# Mutating an antibody Fv against Metlim_0128

The target is the UPF0235 protein Metlim_0128, from Methanomicrobiaceae.

Target sequence: MNLEDAVFKSGTGITITLDVSPGSKKTQFPSGYNEWRKAILCRISAPPVDGKANKEIERAVSDFFSIPKRNVSIISGQTSSLKRVLIEGIEPDRAVELLKSSINK

Starting Fv, with heavy (H:) and light (L:) chains each numbered sequentially: VH: EVQLVQSGAEVKKPGSSVKVSCKASGGNFRVFEISWVRQAPGQGLEWMGGIIPVIEQINYAQKFQGRVTITADESTSTAYMELSSLRSEDTAVYYCARPNDEDYATWIWGQGTLVTVSS VL: NFMLTQPHSVSESPGKTVTISCTRSSGSIDSDSLYWYQQRPGSAPTTVIYRGTERVSGVPDRFSGSIDSSSNSASLTISGLKTEDEADYYCQSEEVLEIITVFGGGTKLTVL

Every structure and binding outcome here is a computer prediction, not a measurement.

## Design 1: L:L97R

In CDR-L3, L:L97 rests against target L82 and R84, and its backbone hydrogen-bonds to R84. With arginine here, predicted affinity is about the same, so the starting design remains the baseline. The L82 contact and backbone bond survive. Arginine also hydrogen-bonds to the backbone of target R37, but the nearness of their positive charges may cancel that gain.

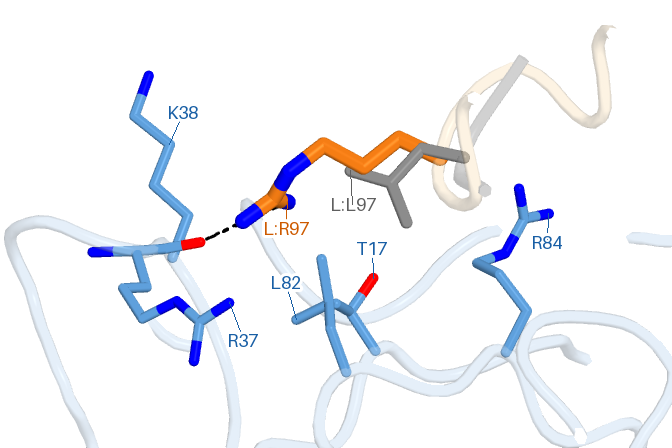
L:L97R near target R37, L82 and R84, with the old side chain in gray, the new one in orange and target residues in blue. Here and below, any dashes link polar atoms that lie close in one sampled model; some don't hold up in repeat predictions, and the text doesn't count them.

## Design 2: H:R30H

H:R30, in CDR-H1, forms a salt bridge with target E88. The histidine design comes out behind in the prediction. Histidine only grazes E88; shorter and mostly uncharged at neutral pH, it probably cannot replace the ion pair.

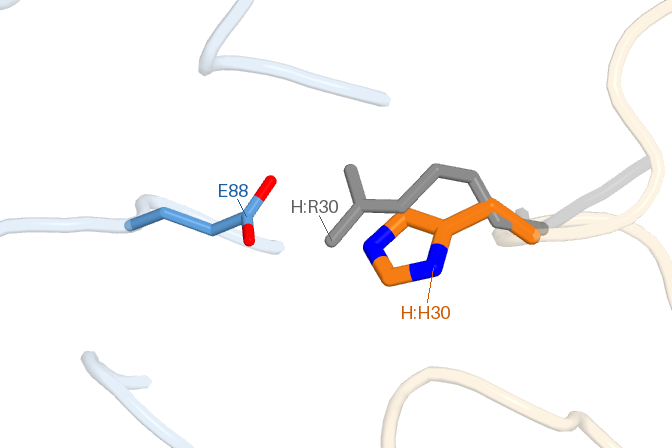
H:R30H beside target E88.

## Design 3: H:Q57E

H:Q57, in CDR-H2, hydrogen-bonds to target R84. Changing it to glutamate is expected to help, and this design becomes the baseline. The hydrogen bond turns into a salt bridge, and nearby H:I55 gains contact with target S10. Glutamate has nearly the shape of glutamine, so the likely benefit is a negative charge placed where the side chain already meets arginine.

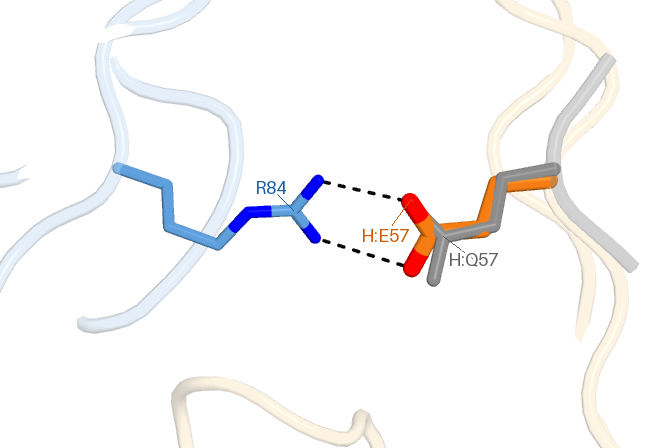
H:Q57E beside target R84.

## Design 4: H:I55L

In the same loop, H:I55 lies against target S10 and L86. Predicted affinity is lower with leucine, so isoleucine stays. Leucine keeps the L86 contact but loses S10. Since the two side chains are isomers, the position of the branch appears to matter here, beyond size or hydrophobicity.

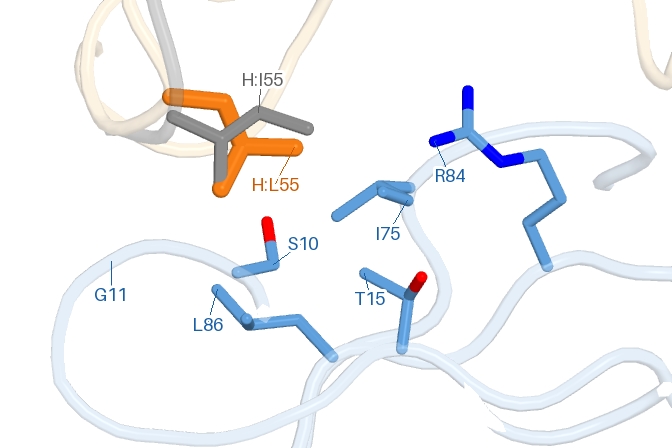
H:I55L among target residues including S10, I75 and L86.

## Design 5: H:I52A

H:I52, also in CDR-H2, sits against target I75 in the baseline. Alanine puts the design far behind in the prediction. It makes no stable contact with the target, and L:D32 loses a hydrogen bond to target S81. Although H:I55 now touches I75 and the L:L97 backbone bonds to target R84, these gains apparently cannot make up for removing a hydrophobic side chain from the interface.

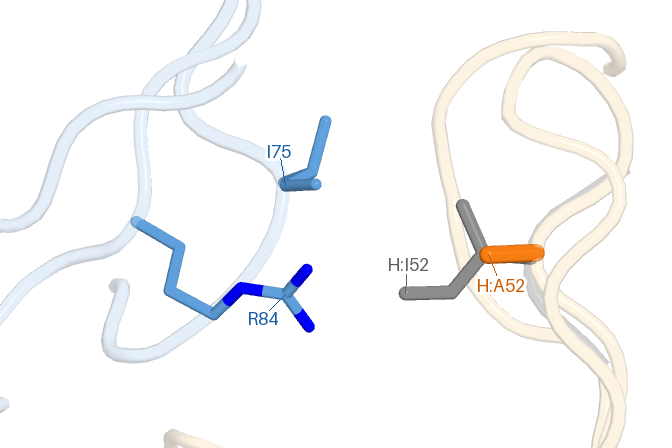
H:I52A with target I75 and R84.

## Design 6: L:I99L

L:I99, in CDR-L3, makes only glancing contact with target S76 and R84. Leucine leaves predicted affinity essentially unchanged, and the baseline stands. It brushes the same residues just as lightly, which suggests that shape matters little at so loose a contact.

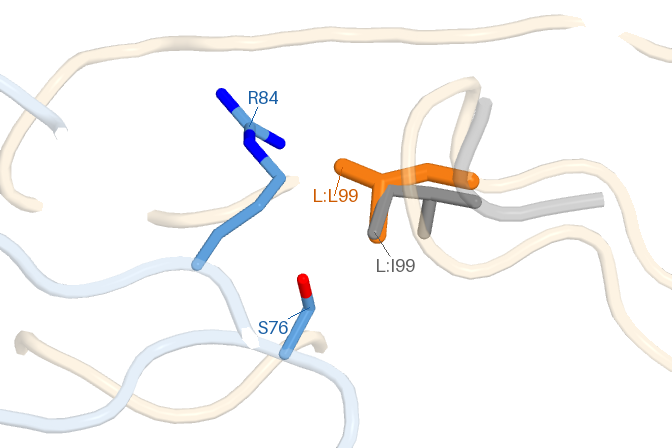
L:I99L near target S76 and R84.

## Design 7: H:F32Y

H:F32, in CDR-H1, leans on target Q78. The tyrosine design comes out level in the prediction and is not carried forward. It still meets Q78, and the added hydroxyl finds no new partner on the target. The aromatic ring common to both probably supplies what this contact needs.

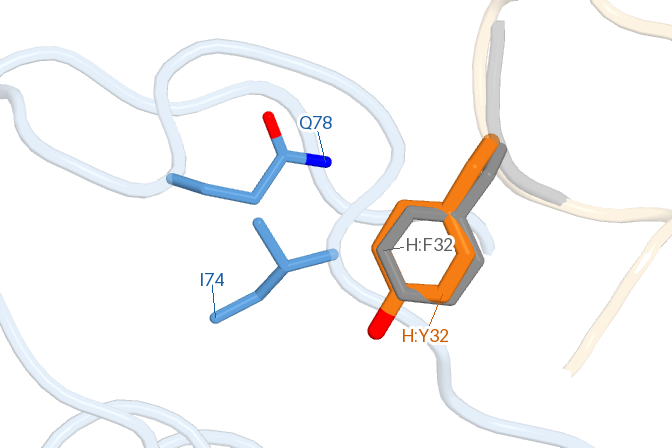
H:F32Y with target I74 and Q78.

## Design 8: L:R51Y

In CDR-L2, L:R51 lies along target V49 and T79 and hydrogen-bonds to the T79 backbone. Tyrosine is expected to hurt badly. It contacts target P48 and S80 instead, and the binding pose shifts.

H:V31 now touches target I75, H:Y104 touches K83, and H:E102 forms a backbone-to-backbone hydrogen bond with G51. Meanwhile H:F32 loses target Q78, H:I55 loses S10 and H:Y104 loses D50. A rigid ring probably cannot reproduce arginine's hold on T79, and the rearranged interface seems a poor substitute.

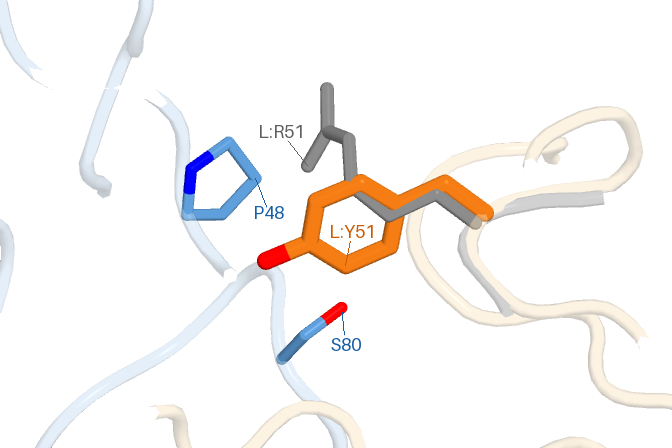
L:R51Y near target P48 and S80, with the old binder laid onto the new pose.

## Design 9: H:V31Y

H:V31, in CDR-H1, touches target S73. With tyrosine, the design comes out behind in the prediction. Yet the new side chain keeps S73, reaches target L86 and hydrogen-bonds to target E88, so the contacts do not explain the result. Fitting a large ring here may carry a cost that outweighs them.

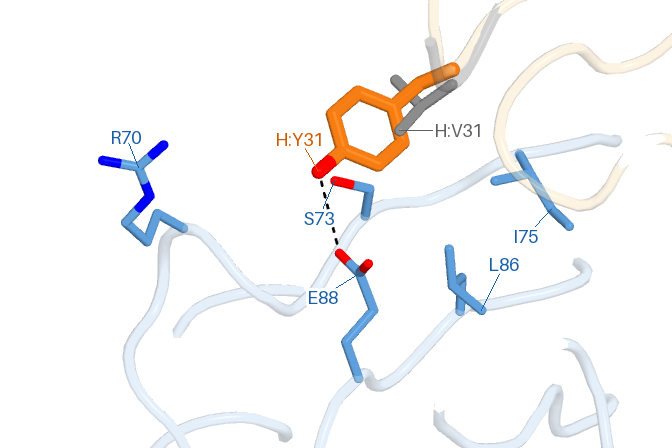
H:V31Y among target residues including S73, L86 and E88.

## Design 10: H:E57D

The baseline's H:E57 forms a salt bridge with target R84. Shortening it to aspartate lowers predicted affinity. The salt bridge persists, and L:L97 even gains contact with target T17, so no missing interaction accounts for the drop. With one methylene fewer, aspartate may meet R84 in a less favorable geometry.

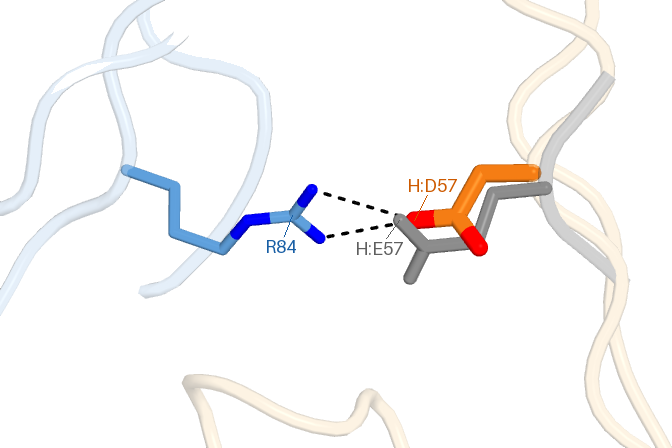
H:E57D beside target R84.

## Design 11: L:I99D

This mutation puts an acid in place of L:I99, which only skims target S76 and R84. It is expected neither to help nor to hurt, and isoleucine is retained. Aspartate does form a salt bridge with R84. That arginine is already paired with H:E57, however, so another acid may gain too little to repay the cost of shedding water.

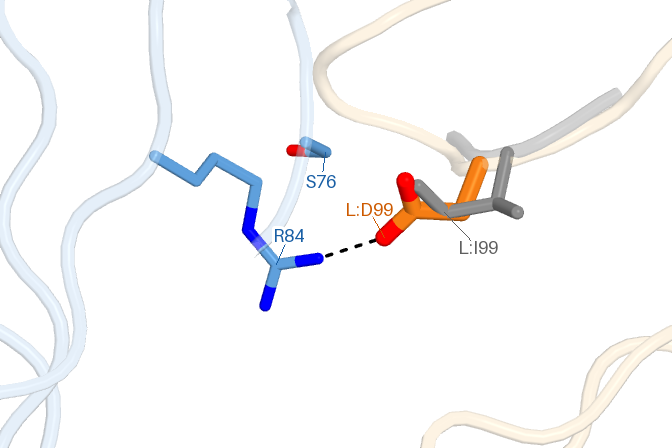
L:I99D near target S76 and R84.

## Design 12: H:P99Y

H:P99, in CDR-H3, has only marginal contact with target Q78. Predicted affinity is higher with tyrosine, and the baseline now carries H:Q57E + H:P99Y. The ring settles against Q78. That contact may contribute, but replacing proline also removes a backbone constraint and adds bulk at the base of the loop, either of which could be the cause.

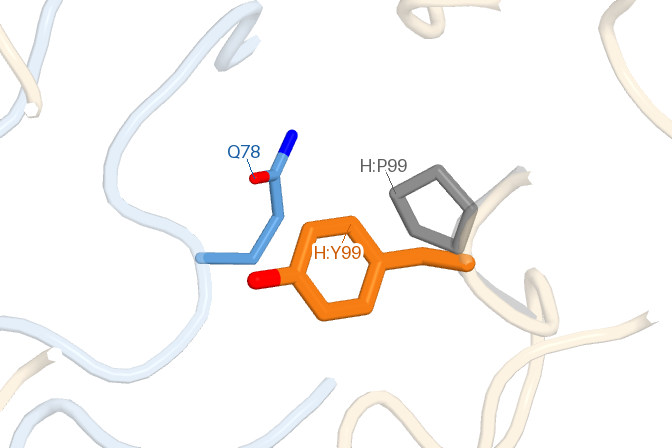
H:P99Y beside target Q78.

## Design 13: H:E57D

Aspartate again replaces H:E57, the salt-bridge partner of target R84, this time with H:Y99 present. The design comes out far behind in the prediction. The bridge again survives, but H:Y104 in CDR-H3 loses contact with target D50 and N54. Perhaps reaching R84 with a shorter side chain disturbs the fit elsewhere. The size of a mutation's predicted effect can depend on its background.

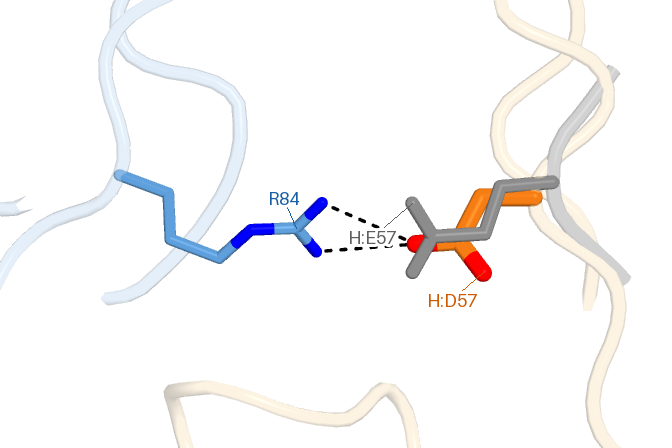
H:E57D shown with target R84.

## Design 14: L:R51K

Lysine takes the place of L:R51, which contacts target V49 and T79 and bonds to the T79 backbone. The swap is expected to hurt. Lysine only brushes target P48 and T79, the hydrogen bond is gone, and H:Y104 loses target D50. Positive charge alone seems insufficient; the site probably needs the reach and hydrogen-bonding geometry of arginine's guanidinium group.

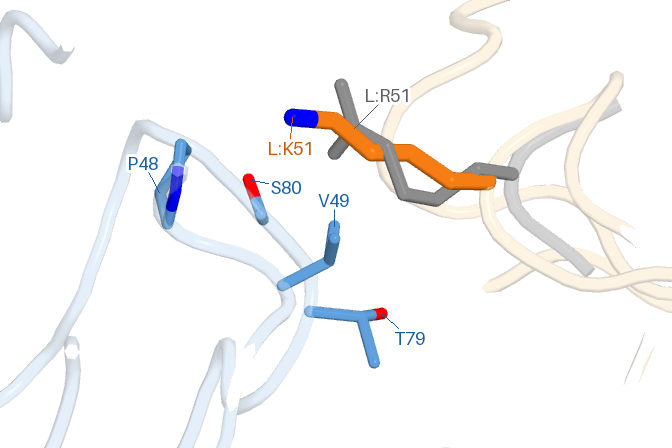
L:R51K with target P48, V49, T79 and S80.

## Design 15: L:L97W

In the current baseline, L:L97 nestles against target L82 and R84. Tryptophan gives much lower predicted affinity. It keeps only L82, while neighboring L:V96 loses its backbone hydrogen bond to target S76 and its contact with G77. Since flexible arginine is tolerated in design 1, the likely problem is rigid bulk displacing CDR-L3.

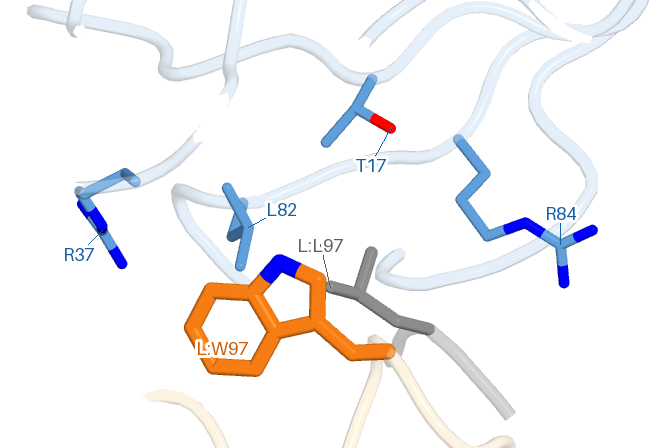
L:L97W with target T17, R37, L82 and R84.

## Design 16: H:V31Y

H:V31, which rests on target S73, becomes tyrosine again, now in the baseline containing H:Y99. The prediction places this design far behind. Tyrosine touches target S73 and L86 and hydrogen-bonds to both E88 and the backbone of R70. Once more the contacts fail to explain the loss, though crowding or the burial of polar groups might.

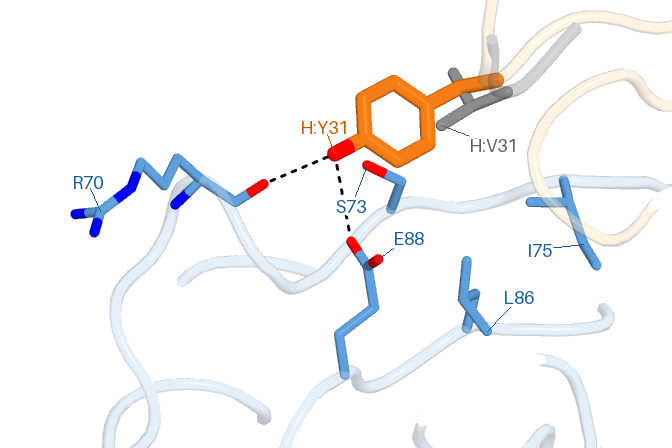
H:V31Y among target residues including R70, S73, L86 and E88.

## Design 17: H:Y99L

H:Y99 lies against target Q78. With leucine in its place, the design comes out ahead in the prediction and becomes the baseline. Leucine itself hardly reaches target Q78 and T79, but H:V31 and H:I55 both gain contact with target I75, and H:Y104 gains T79 while losing N54.

The benefit therefore looks indirect, with leucine perhaps letting the heavy-chain loops seat better. Both tyrosine and leucine improve on proline in the prediction, which suggests that loop shape matters more here than touching Q78.

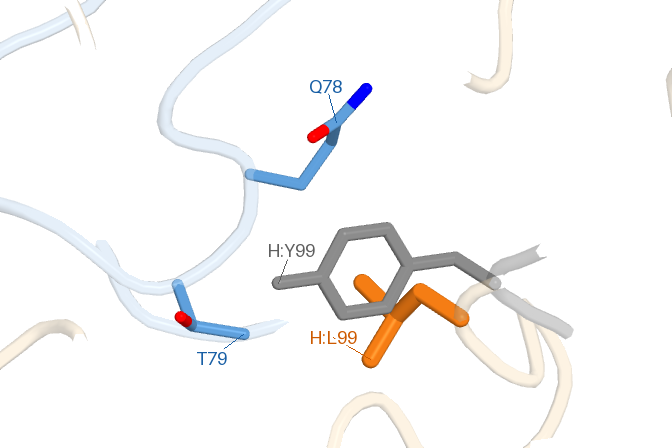
H:Y99L near target Q78 and T79.

## Design 18: H:I52L

H:I52, in contact with target I75, is changed to its isomer leucine. Predicted affinity is lower, and the baseline stands. Leucine still touches I75, so the contacts offer no clear explanation. Together with the alanine design, this suggests that the position needs both hydrophobic bulk and isoleucine's particular shape.

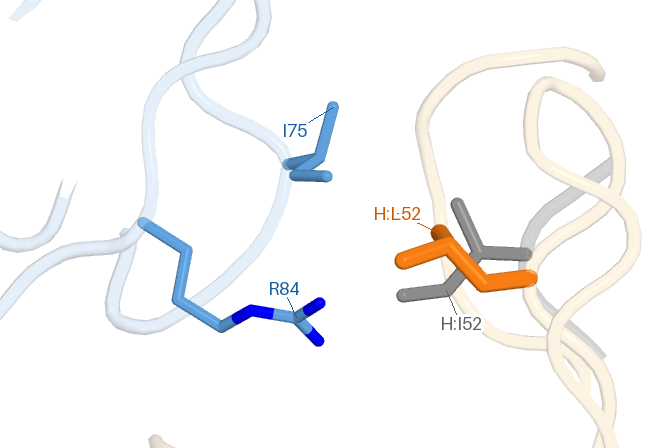
H:I52L with target I75 and R84.

## The final design and what the predictions favor

The best design overall is design 17, which carries H:Q57E + H:P99L relative to the start. Its predicted affinity is far higher than the starting design's, and its interface is modelled with confidence.

Final sequence: VH: EVQLVQSGAEVKKPGSSVKVSCKASGGNFRVFEISWVRQAPGQGLEWMGGIIPVIEEINYAQKFQGRVTITADESTSTAYMELSSLRSEDTAVYYCARLNDEDYATWIWGQGTLVTVSS VL: NFMLTQPHSVSESPGKTVTISCTRSSGSIDSDSLYWYQQRPGSAPTTVIYRGTERVSGVPDRFSGSIDSSSNSASLTISGLKTEDEADYYCQSEEVLEIITVFGGGTKLTVL

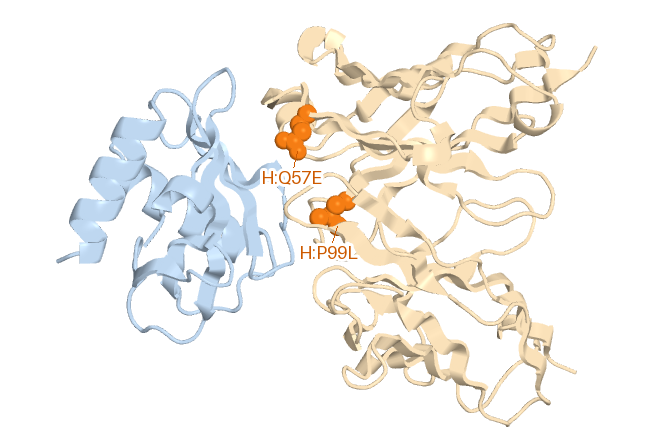
The whole final complex, with the target in pale blue, the binder in pale orange and the side chains changed by H:Q57E + H:P99L as orange spheres.

The predictions favor a binder that covers target S73, I75 and L86 with compact, branched hydrophobic side chains: H:V31, H:I52, H:I55 and the unvaried H:V54. Isoleucine is preferred to leucine at both H:52 and H:55. Beside this patch, long charged side chains do best, with H:R30 pairing with target E88 and H:E57 with target R84.

Along target S76 to L82, the modelled interface calls for arginine at L:51 to hold the T79 backbone, and for a side chain such as leucine at L:97 that meets L82 without disturbing L:V96. Phenylalanine or tyrosine at H:32 serves against target Q78. H:Y104 and L:D32 also contact this stretch, although no design tests alternatives to them. Leucine is the best residue tried at H:99, apparently for its effect on the surrounding fit, while L:99 accepts isoleucine, leucine or aspartate.

The predictions argue against large aromatic rings at H:31, L:51 and L:97, against shorter replacements at H:30, H:57 and L:51, and against trimming H:52. On this surface they tend to favor side chains of well-matched length and shape over those that simply add contacts.